Target, dTDP-4-dehydrorhamnose 3,5-epimerase from Xanthomonas: MIFHPTPLAGAFVIEPEQHGDARGWFARVFCTQEMAQAGLVDQFVQVNNSFNAHAGTLRGMHYQLPPAAEVKIVRCIRGALWDAIVDLRPDSPTYLQWYGTELTADNRLALYVPRGFAHGFITLQPQTEAFYFASAMYTPQAERGLRWNDPRLGVQWPLEPQLVSDKDAAWPDFDEQQHGIPTHAGLTQRERP

Starting design, an 83-residue minibinder: MEVSFTQAEVAAVMDAEPAEGLQIFLRILGQRIAEDGDPDSDDENIEELAELAYAYARYYPEIQVTLEELKADLREYLAEARR

Structure prediction before any mutation:
Amino acid sequence: MIFHPTPLAGAFVIEPEQHGDARGWFARVFCTQEMAQAGLVDQFVQVNNSFNAHAGTLRGMHYQLPPAAEVKIVRCIRGALWDAIVDLRPDSPTYLQWYGTELTADNRLALYVPRGFAHGFITLQPQTEAFYFASAMYTPQAERGLRWNDPRLGVQWPLEPQLVSDKDAAWPDFDEQQHGIPTHAGLTQRERP
Amino acid sequence: MEVSFTQAEVAAVMDAEPAEGLQIFLRILGQRIAEDGDPDSDDENIEELAELAYAYARYYPEIQVTLEELKADLREYLAEARR
């Protein structure tokens, strides 16, 4: 895997290394050793798949509160989506900056989203499937969000959302005194000696 | 320092009332410093991990704490964990 830095500190675009022949292609899309050698979180406890029937379906912006803060690796395995992240880490050089990229079945790119980021996406095609790894269990009591069109986040979405859940439409606007998350959120990799 | 939490620890914090959850979180963090921290780095570890507890606490406007108060509480829990 090739790890491309984004403009946001600690967030990466992951490019799978494709190996092709007459049968098609093979690419490794996750490897604990390659993640660790890149200095990234290498333990993930859930993998999730979502199906989105319509283009313009927006999900986000989401994060989980400490102690359930999570790293995500996000892929698109069918169709195309535009993935957006916002750095909520007050001690980060990229605090309150956003980054967006296309993740598609055809480009096979993934986005590595550090702890302390809000994450969301909008689908660019009908019949789009997001596929993502999480370093922490989904914890409903710790789930938090920020409104996708919050002017303080300033995310420039590539199209107008046509479908947003009531939950995602109702997230609060960003409050600097409430929503910051420190850079060094923990891992769930504790092992017995 | 890096820290990790079990699912039981996450549930204990998040299922409690927010003020009680904060105290549970601080106790766990003190245990992590005692178990996994370099004792020569106690002040740095307390500062970093108190910031995690502060991020939890400030999400709840009803919790009225300062970062300095959380550092003091965490130092007390660390001392408790080492007894």

The site consisted largely of target loops. Target Pro66 and Pro67 formed a nonpolar patch beneath the binder's Phe5, Val10, Val13 and Phe25, while the binder's first helix extended to target Gln141. Its third helix lay along the target loop from Gln177 to Ala185, with binder Tyr59 and Tyr60 hydrogen bonding to target Arg144.

All structures and binding outcomes described here were computed, not measured. Each mutant was built from and compared with the best design up to that point, termed the reference.

When F25H was introduced, the prediction was impaired binding, and the starting design remained the reference. His25 lay against target Pro66 and Pro67 just as Phe25 had. Since the partners were unchanged, the smaller, more polar imidazole was probably a poorer match for the nonpolar proline rings.

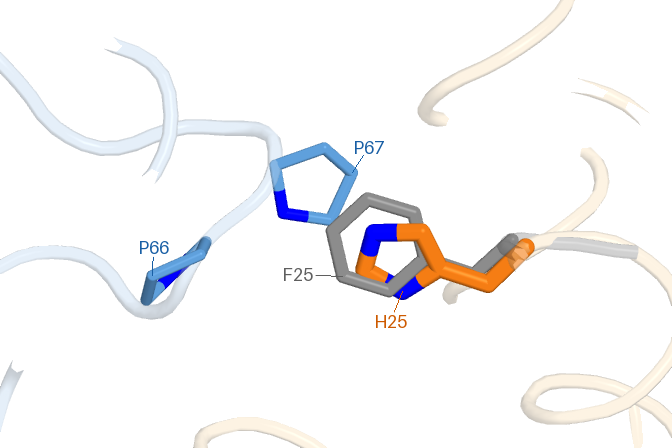
F25H beside target Pro66 and Pro67, with the old side chain in gray, the new one in orange and target residues in blue. Only one of the repeated predictions is pictured each time, with dashes for its possible hydrogen bonds; the text counts only contacts that most of the models share.

With F5Q, the binder was predicted to hold the target less firmly, and the mutation was dropped. Gln5 kept the contact that Phe5, in the binder's N-terminal strand, had made with target Pro67. A flexible amide presumably offered the proline less than a flat aromatic face did.

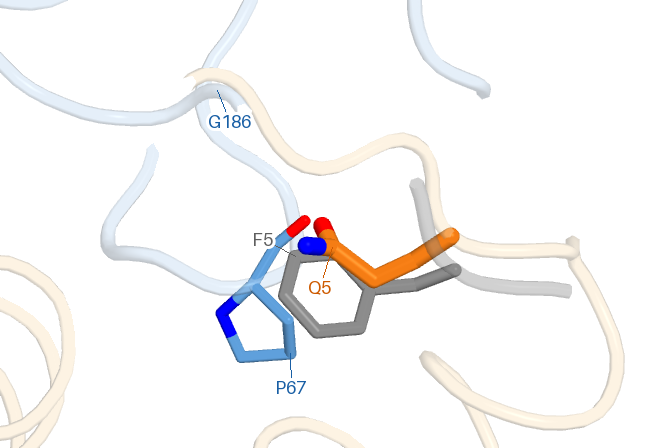
F5Q with target Pro67 and Gly186.

The mutant bearing A11D/L52S was predicted to bind better and became the reference. In the first helix, Ala11 had made no lasting contact, whereas Asp11 hydrogen bonded to target Gln141. In the third, Ser52 exchanged the leucine's packing against target Pro66 and Ala185 for a hydrogen bond to the backbone of target His184.

Binder Phe5 also gained contact with target Leu187 and a main-chain hydrogen bond with target Thr188, and binder Thr6 met target Arg190. The smaller serine may have let the target's C-terminal segment settle closer, but neither mutation was tested alone.

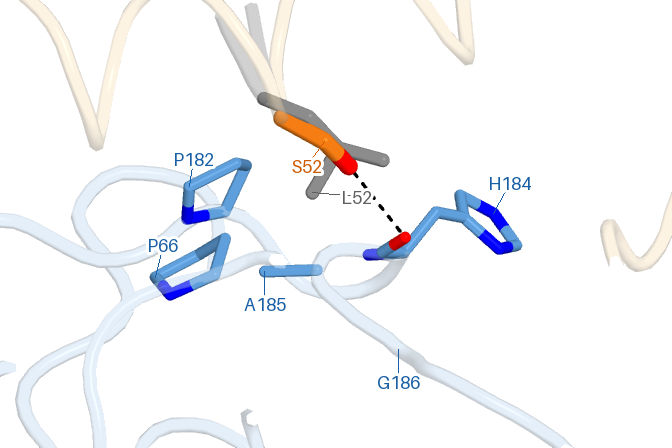
L52S with target Pro66, Pro182, His184, Ala185 and Gly186.

For T6R, predicted binding was weakened, and the reference stood. Thr6, in the loop after the binder's strand, had rested against target Arg190, but Arg6 found no stable partner. The Phe5 main-chain bond to target Thr188 and the Asp11 bond to target Gln141 were also lost. Repulsion from target Arg190 was a plausible cause.

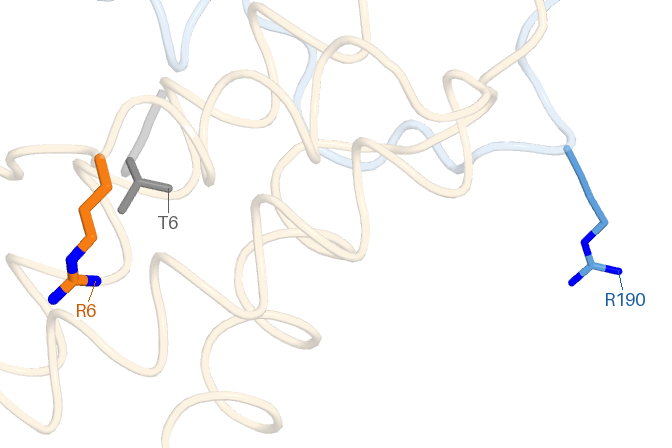
T6R with target Arg190.

In the model, V10I/E48L left the binder better at binding the target, and both mutations were carried forward. Val10 had touched target Pro67 and Leu187; the slightly larger Ile10 touched Pro67 and Ala68. Leu48, in the third helix, kept the glutamate's contact with target His184 without its charge. Binder Val3 gained a main-chain bond with target Gly186, and binder Phe25 reached target Leu187. Added nonpolar surface may have helped, although the two contributions could not be separated.

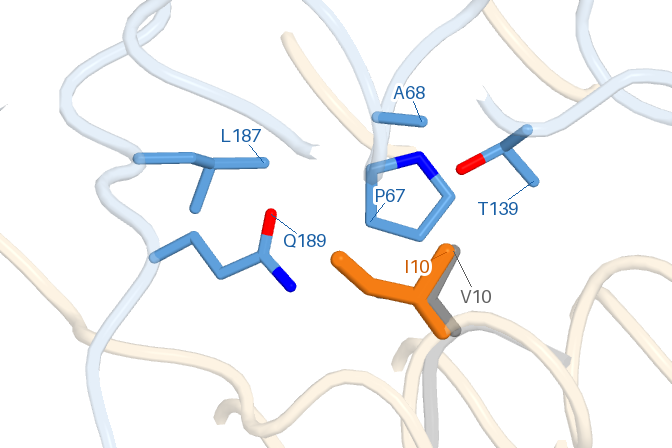
V10I with target Pro67, Ala68, Thr139, Leu187 and Gln189.

R58Q made the modelled binding far worse and was rejected. From the third helix, Arg58 had hydrogen bonded to the backbone of target Glu176 and Gln177, whereas Gln58 only grazed this loop. The neighboring binder Tyr59 lost its backbone bond to target Gln178, and binder Glu51 left target Pro182. The reach and multiple donors of arginine appeared important for holding the loop's carbonyls.

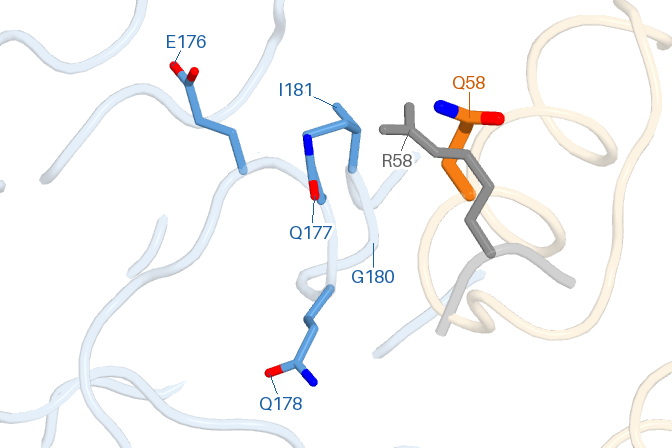
R58Q with target Glu176, Gln177, Gln178, Gly180 and Ile181.

Introducing D11V/P61Y led to a large predicted impairment, so neither mutation was kept. Val11 could not form the aspartate's hydrogen bond and scarcely reached target Gln141. Tyr61 made new hydrogen bonds to target Asp175 and Gln178, where Pro61 had hardly made contact, but binder Tyr60 lost its packing on target Leu65. Removing the proline may have disturbed the loop after the third helix, though the valine could also have contributed.

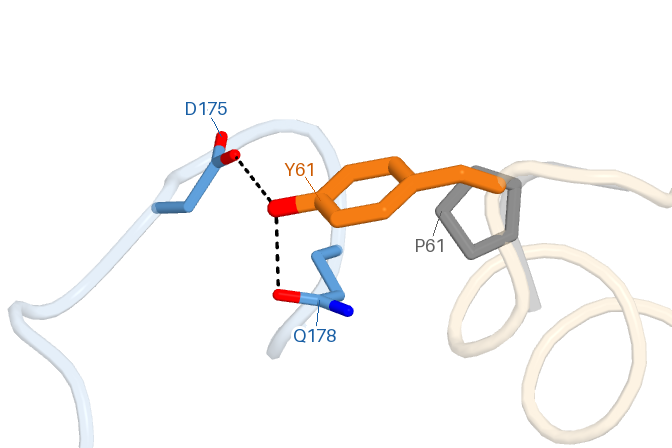
P61Y with target Asp175 and Gln178.

With I10Y/V13I, the binder was expected to hold the target far less firmly, and the reference was retained. Ile10 and Val13 had both packed against target Pro67 from the first helix. The mutant could not be placed reliably on the target, so its contacts were unknown. Both side chains grew, suggesting crowding by one or both.

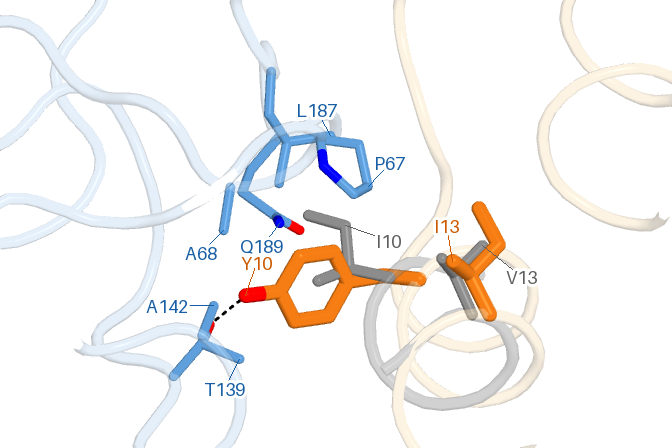
I10Y/V13I with target Pro67, Ala68, Thr139, Ala142, Leu187 and Gln189.

The binder carrying F5L/F25A was predicted to bind far worse and was discarded. Both phenylalanines had covered target Pro67 and Leu187, and Phe25 had also covered Pro66. Leu5 retained only Pro67, and Ala25 made no consistent contact. The main-chain bonds from binder residues 3 and 5 to the target's C-terminal segment disappeared as well, suggesting that the aromatic packing supported this strand pairing.

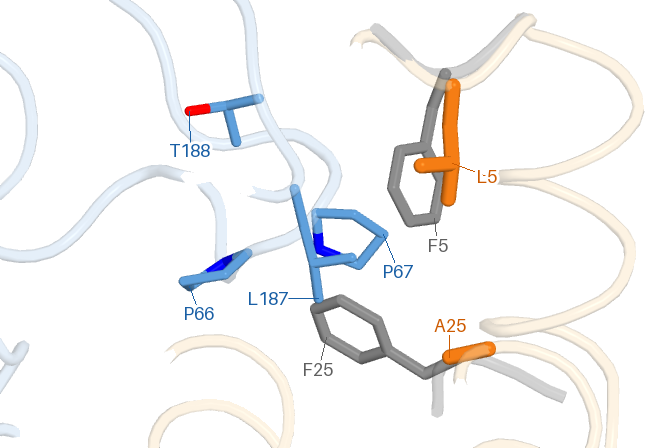
F5L/F25A with target Pro66, Pro67, Leu187 and Thr188.

For E51H, predicted binding was about unchanged, and the reference stayed in place. Glu51, in the third helix, had packed against target Pro182 while lying near the like charge of target Asp91. His51 kept the packing and removed that repulsion. Binder Phe25 and Ala55, however, lost contact with target Leu187 and Pro182, respectively, which may have offset any benefit.

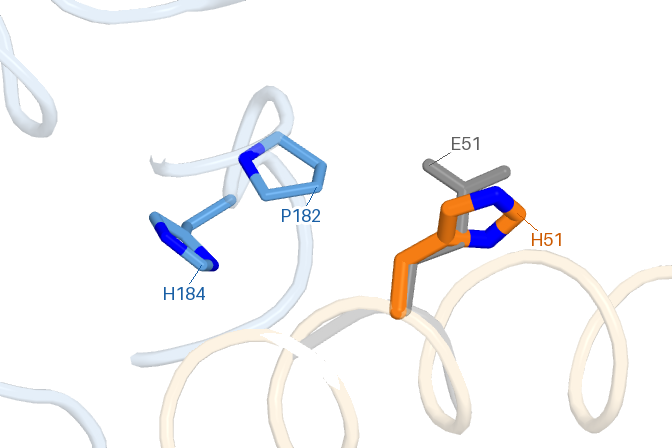
E51H with target Pro182 and His184.

In the model, D15H left the binder no better or worse at binding, and it was not adopted. Like Asp15, His15 hydrogen bonded from the first helix to target Gln141. It also packed against that residue, while binder Asp11 lost its own bond to it. One interaction with the glutamine seemed to have been traded for another.

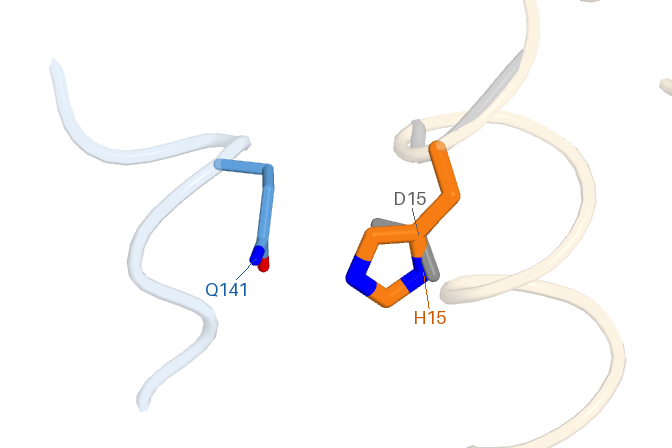
D15H with target Gln141.

E51K/K71R improved the modelled binding and became the reference. Lys51 turned the repulsion from target Asp91 into a salt bridge and packed against target Pro182 and His184. Residue 71, in the fourth helix, had no sustained target contact as either lysine or arginine. Several other packing contacts shifted, with binder Ser52 gaining target His184 as binder Leu48 lost it. The salt bridge was the likeliest explanation, although E51K was not tested alone.

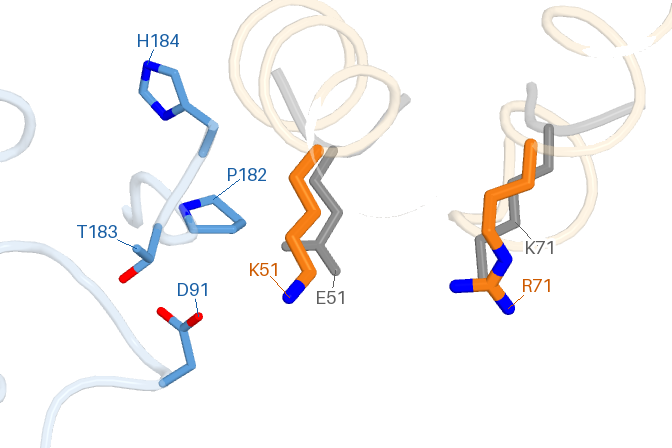
E51K/K71R with target Asp91, Pro182, Thr183 and His184.

When K51D/Y59L was introduced, predicted binding was greatly impaired, and the mutant was rejected. Lys51 had paired with target Asp91. Tyr59 had packed among target Leu65, Arg144, Gln178 and His179 and hydrogen bonded to Arg144 and Gln178. No dependable bound structure was obtained. Aspartate would restore an unfavorable charge, and leucine lacked the tyrosine's ring and hydroxyl. Because earlier designs had tolerated Glu51, the missing tyrosine was a likely contributor.

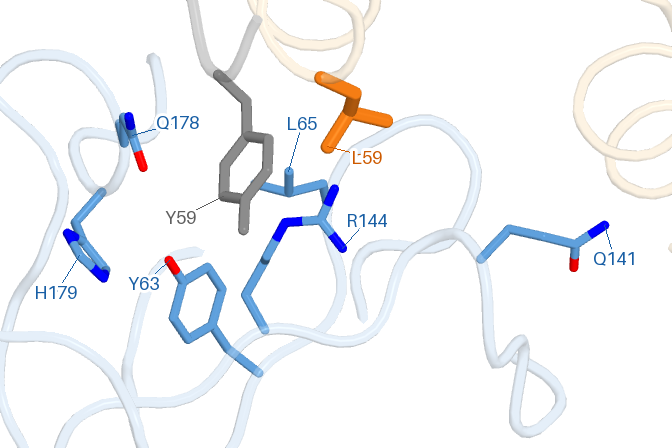
Y59L with target Tyr63, Leu65, Gln141, Arg144, Gln178 and His179.

With Y56W, the binder was predicted to hold the target much less firmly, and Tyr56 was retained. This third-helix residue had rested on target Leu65. The mutant's position on the target was uncertain, leaving no contacts to compare, but the wider indole may not have fitted the space available.

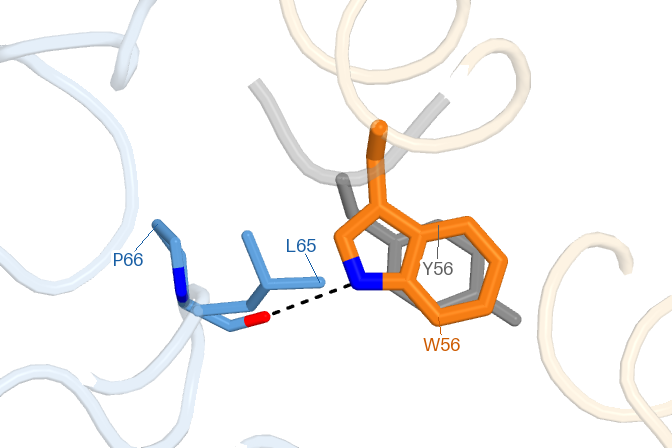
Y56W with target Leu65 and Pro66.

The mutant bearing M1V/K51Y was expected to bind worse than the reference and was not kept. The N-terminal Met1 had only brushed target Ala185 and Gly186, and Val1 made no lasting contact. Tyr51 preserved the packing against target Pro182 and His184 but gave up the salt bridge to target Asp91. Binder Ser4 and Gln7 also lost hydrogen bonds to target Thr188 and Gln189, respectively. The result was consistent with a preference for positive charge at position 51, though M1V could have played a part.

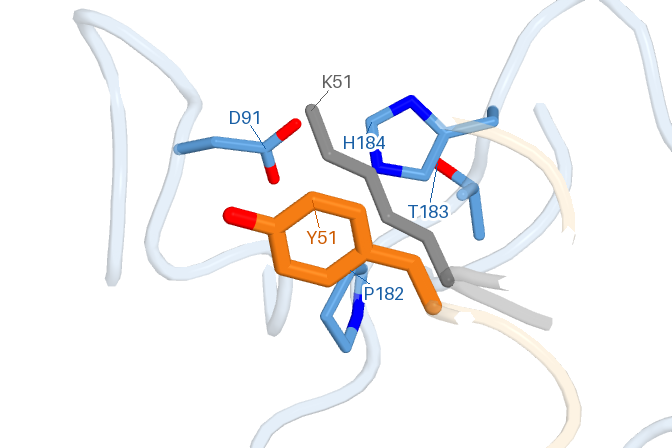
K51Y with target Asp91, Pro182, Thr183 and His184.

For V13L/R32Y, predicted binding was greatly weakened, and the reference was unchanged. Val13 had packed against target Pro67, while Arg32, in the second helix, had no regular target partner. The model gave no trustworthy placement for the mutant. As with I10Y/V13I, position 13 had been enlarged, but the bulky Tyr32 could equally have been responsible.

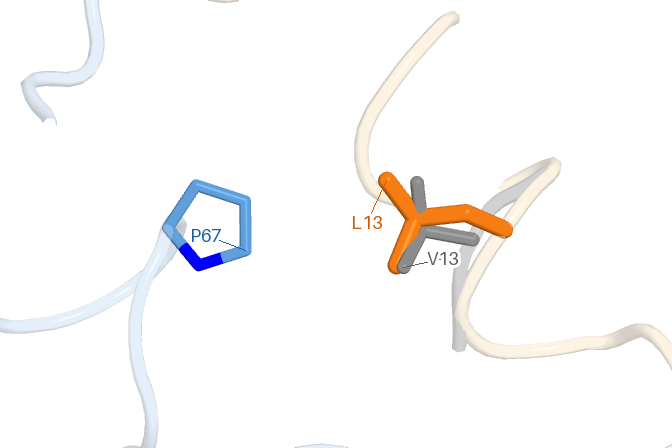
V13L with target Pro67.

In the model, R32A left the binder better at binding the target, and it was adopted. Neither Arg32 nor Ala32 contacted the target consistently, so the effect appeared indirect. Binder Ser4 gained a backbone hydrogen bond to target Arg192, binder Glu9 formed a salt bridge with the same arginine, and binder Arg58 bonded to the backbone of target Gly180. Binder Gln7 and Lys51 lost packing against target Met137 and His184, respectively. Arg32 had lain near target Arg190 in an earlier reference, so removing its charge and bulk may have let the target's arginine-bearing tail approach.

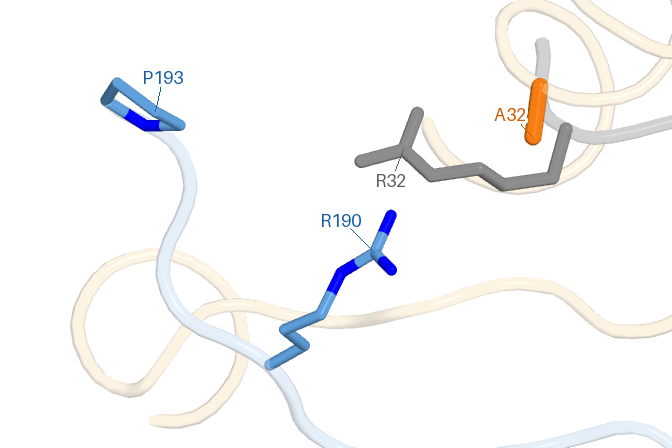
R32A with target Arg190 and Pro193.

This mutant was the best design overall and carried V10I/A11D/R32A/E48L/E51K/L52S/K71R. It was predicted to bind far better than the starting design, with a confidently modelled interface.

Final design: MEVSFTQAEIDAVMDAEPAEGLQIFLRILGQAIAEDGDPDSDDENIELLAKSAYAYARYYPEIQVTLEELRADLREYLAEARR

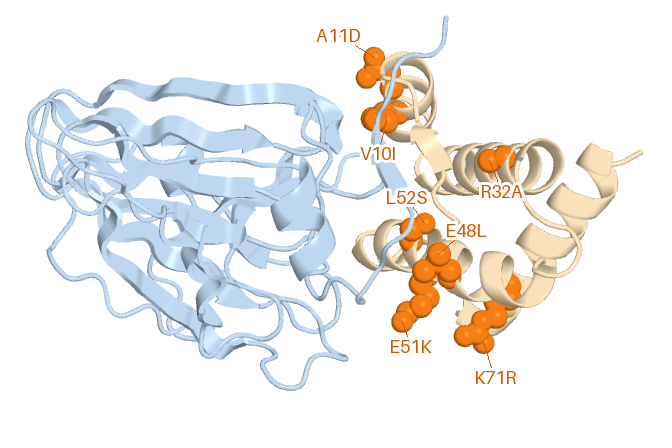
The final complex, with the target in pale blue, the binder in pale orange and the side chains that differ from the start as orange spheres.

Taken together, the predictions favored a close nonpolar fit over target Pro66, Pro67 and Leu187, with phenylalanine at binder positions 5 and 25 and compact branched residues, Ile10 and Val13, alongside. Around target Leu65 and Arg144, they favored keeping binder Tyr56 and Tyr59, which Tyr60 flanked. The target loop from Glu176 to Gly180 was best served by a long hydrogen-bond donor, binder Arg58, and target Asp91 by a positive residue at position 51. Target Gln141 accepted polar partners at binder positions 11 and 15, with aspartate or histidine serving at 15.

The predictions also favored room for the target's C-terminal segment to pair with binder residues 3 to 5. The best design provided this with the small Ala32 and Ser52, and offered the acidic Glu9 to target Arg192. Changes to avoid were arginine at binder positions 6 and 32 near the target's basic tail, polar or smaller replacements for the two phenylalanines, glutamine at 58 and tryptophan at 56. Tyrosine at 10 or 61, larger residues at 13 and leucine at 59 were also suspect, although each was seen only in a double mutant.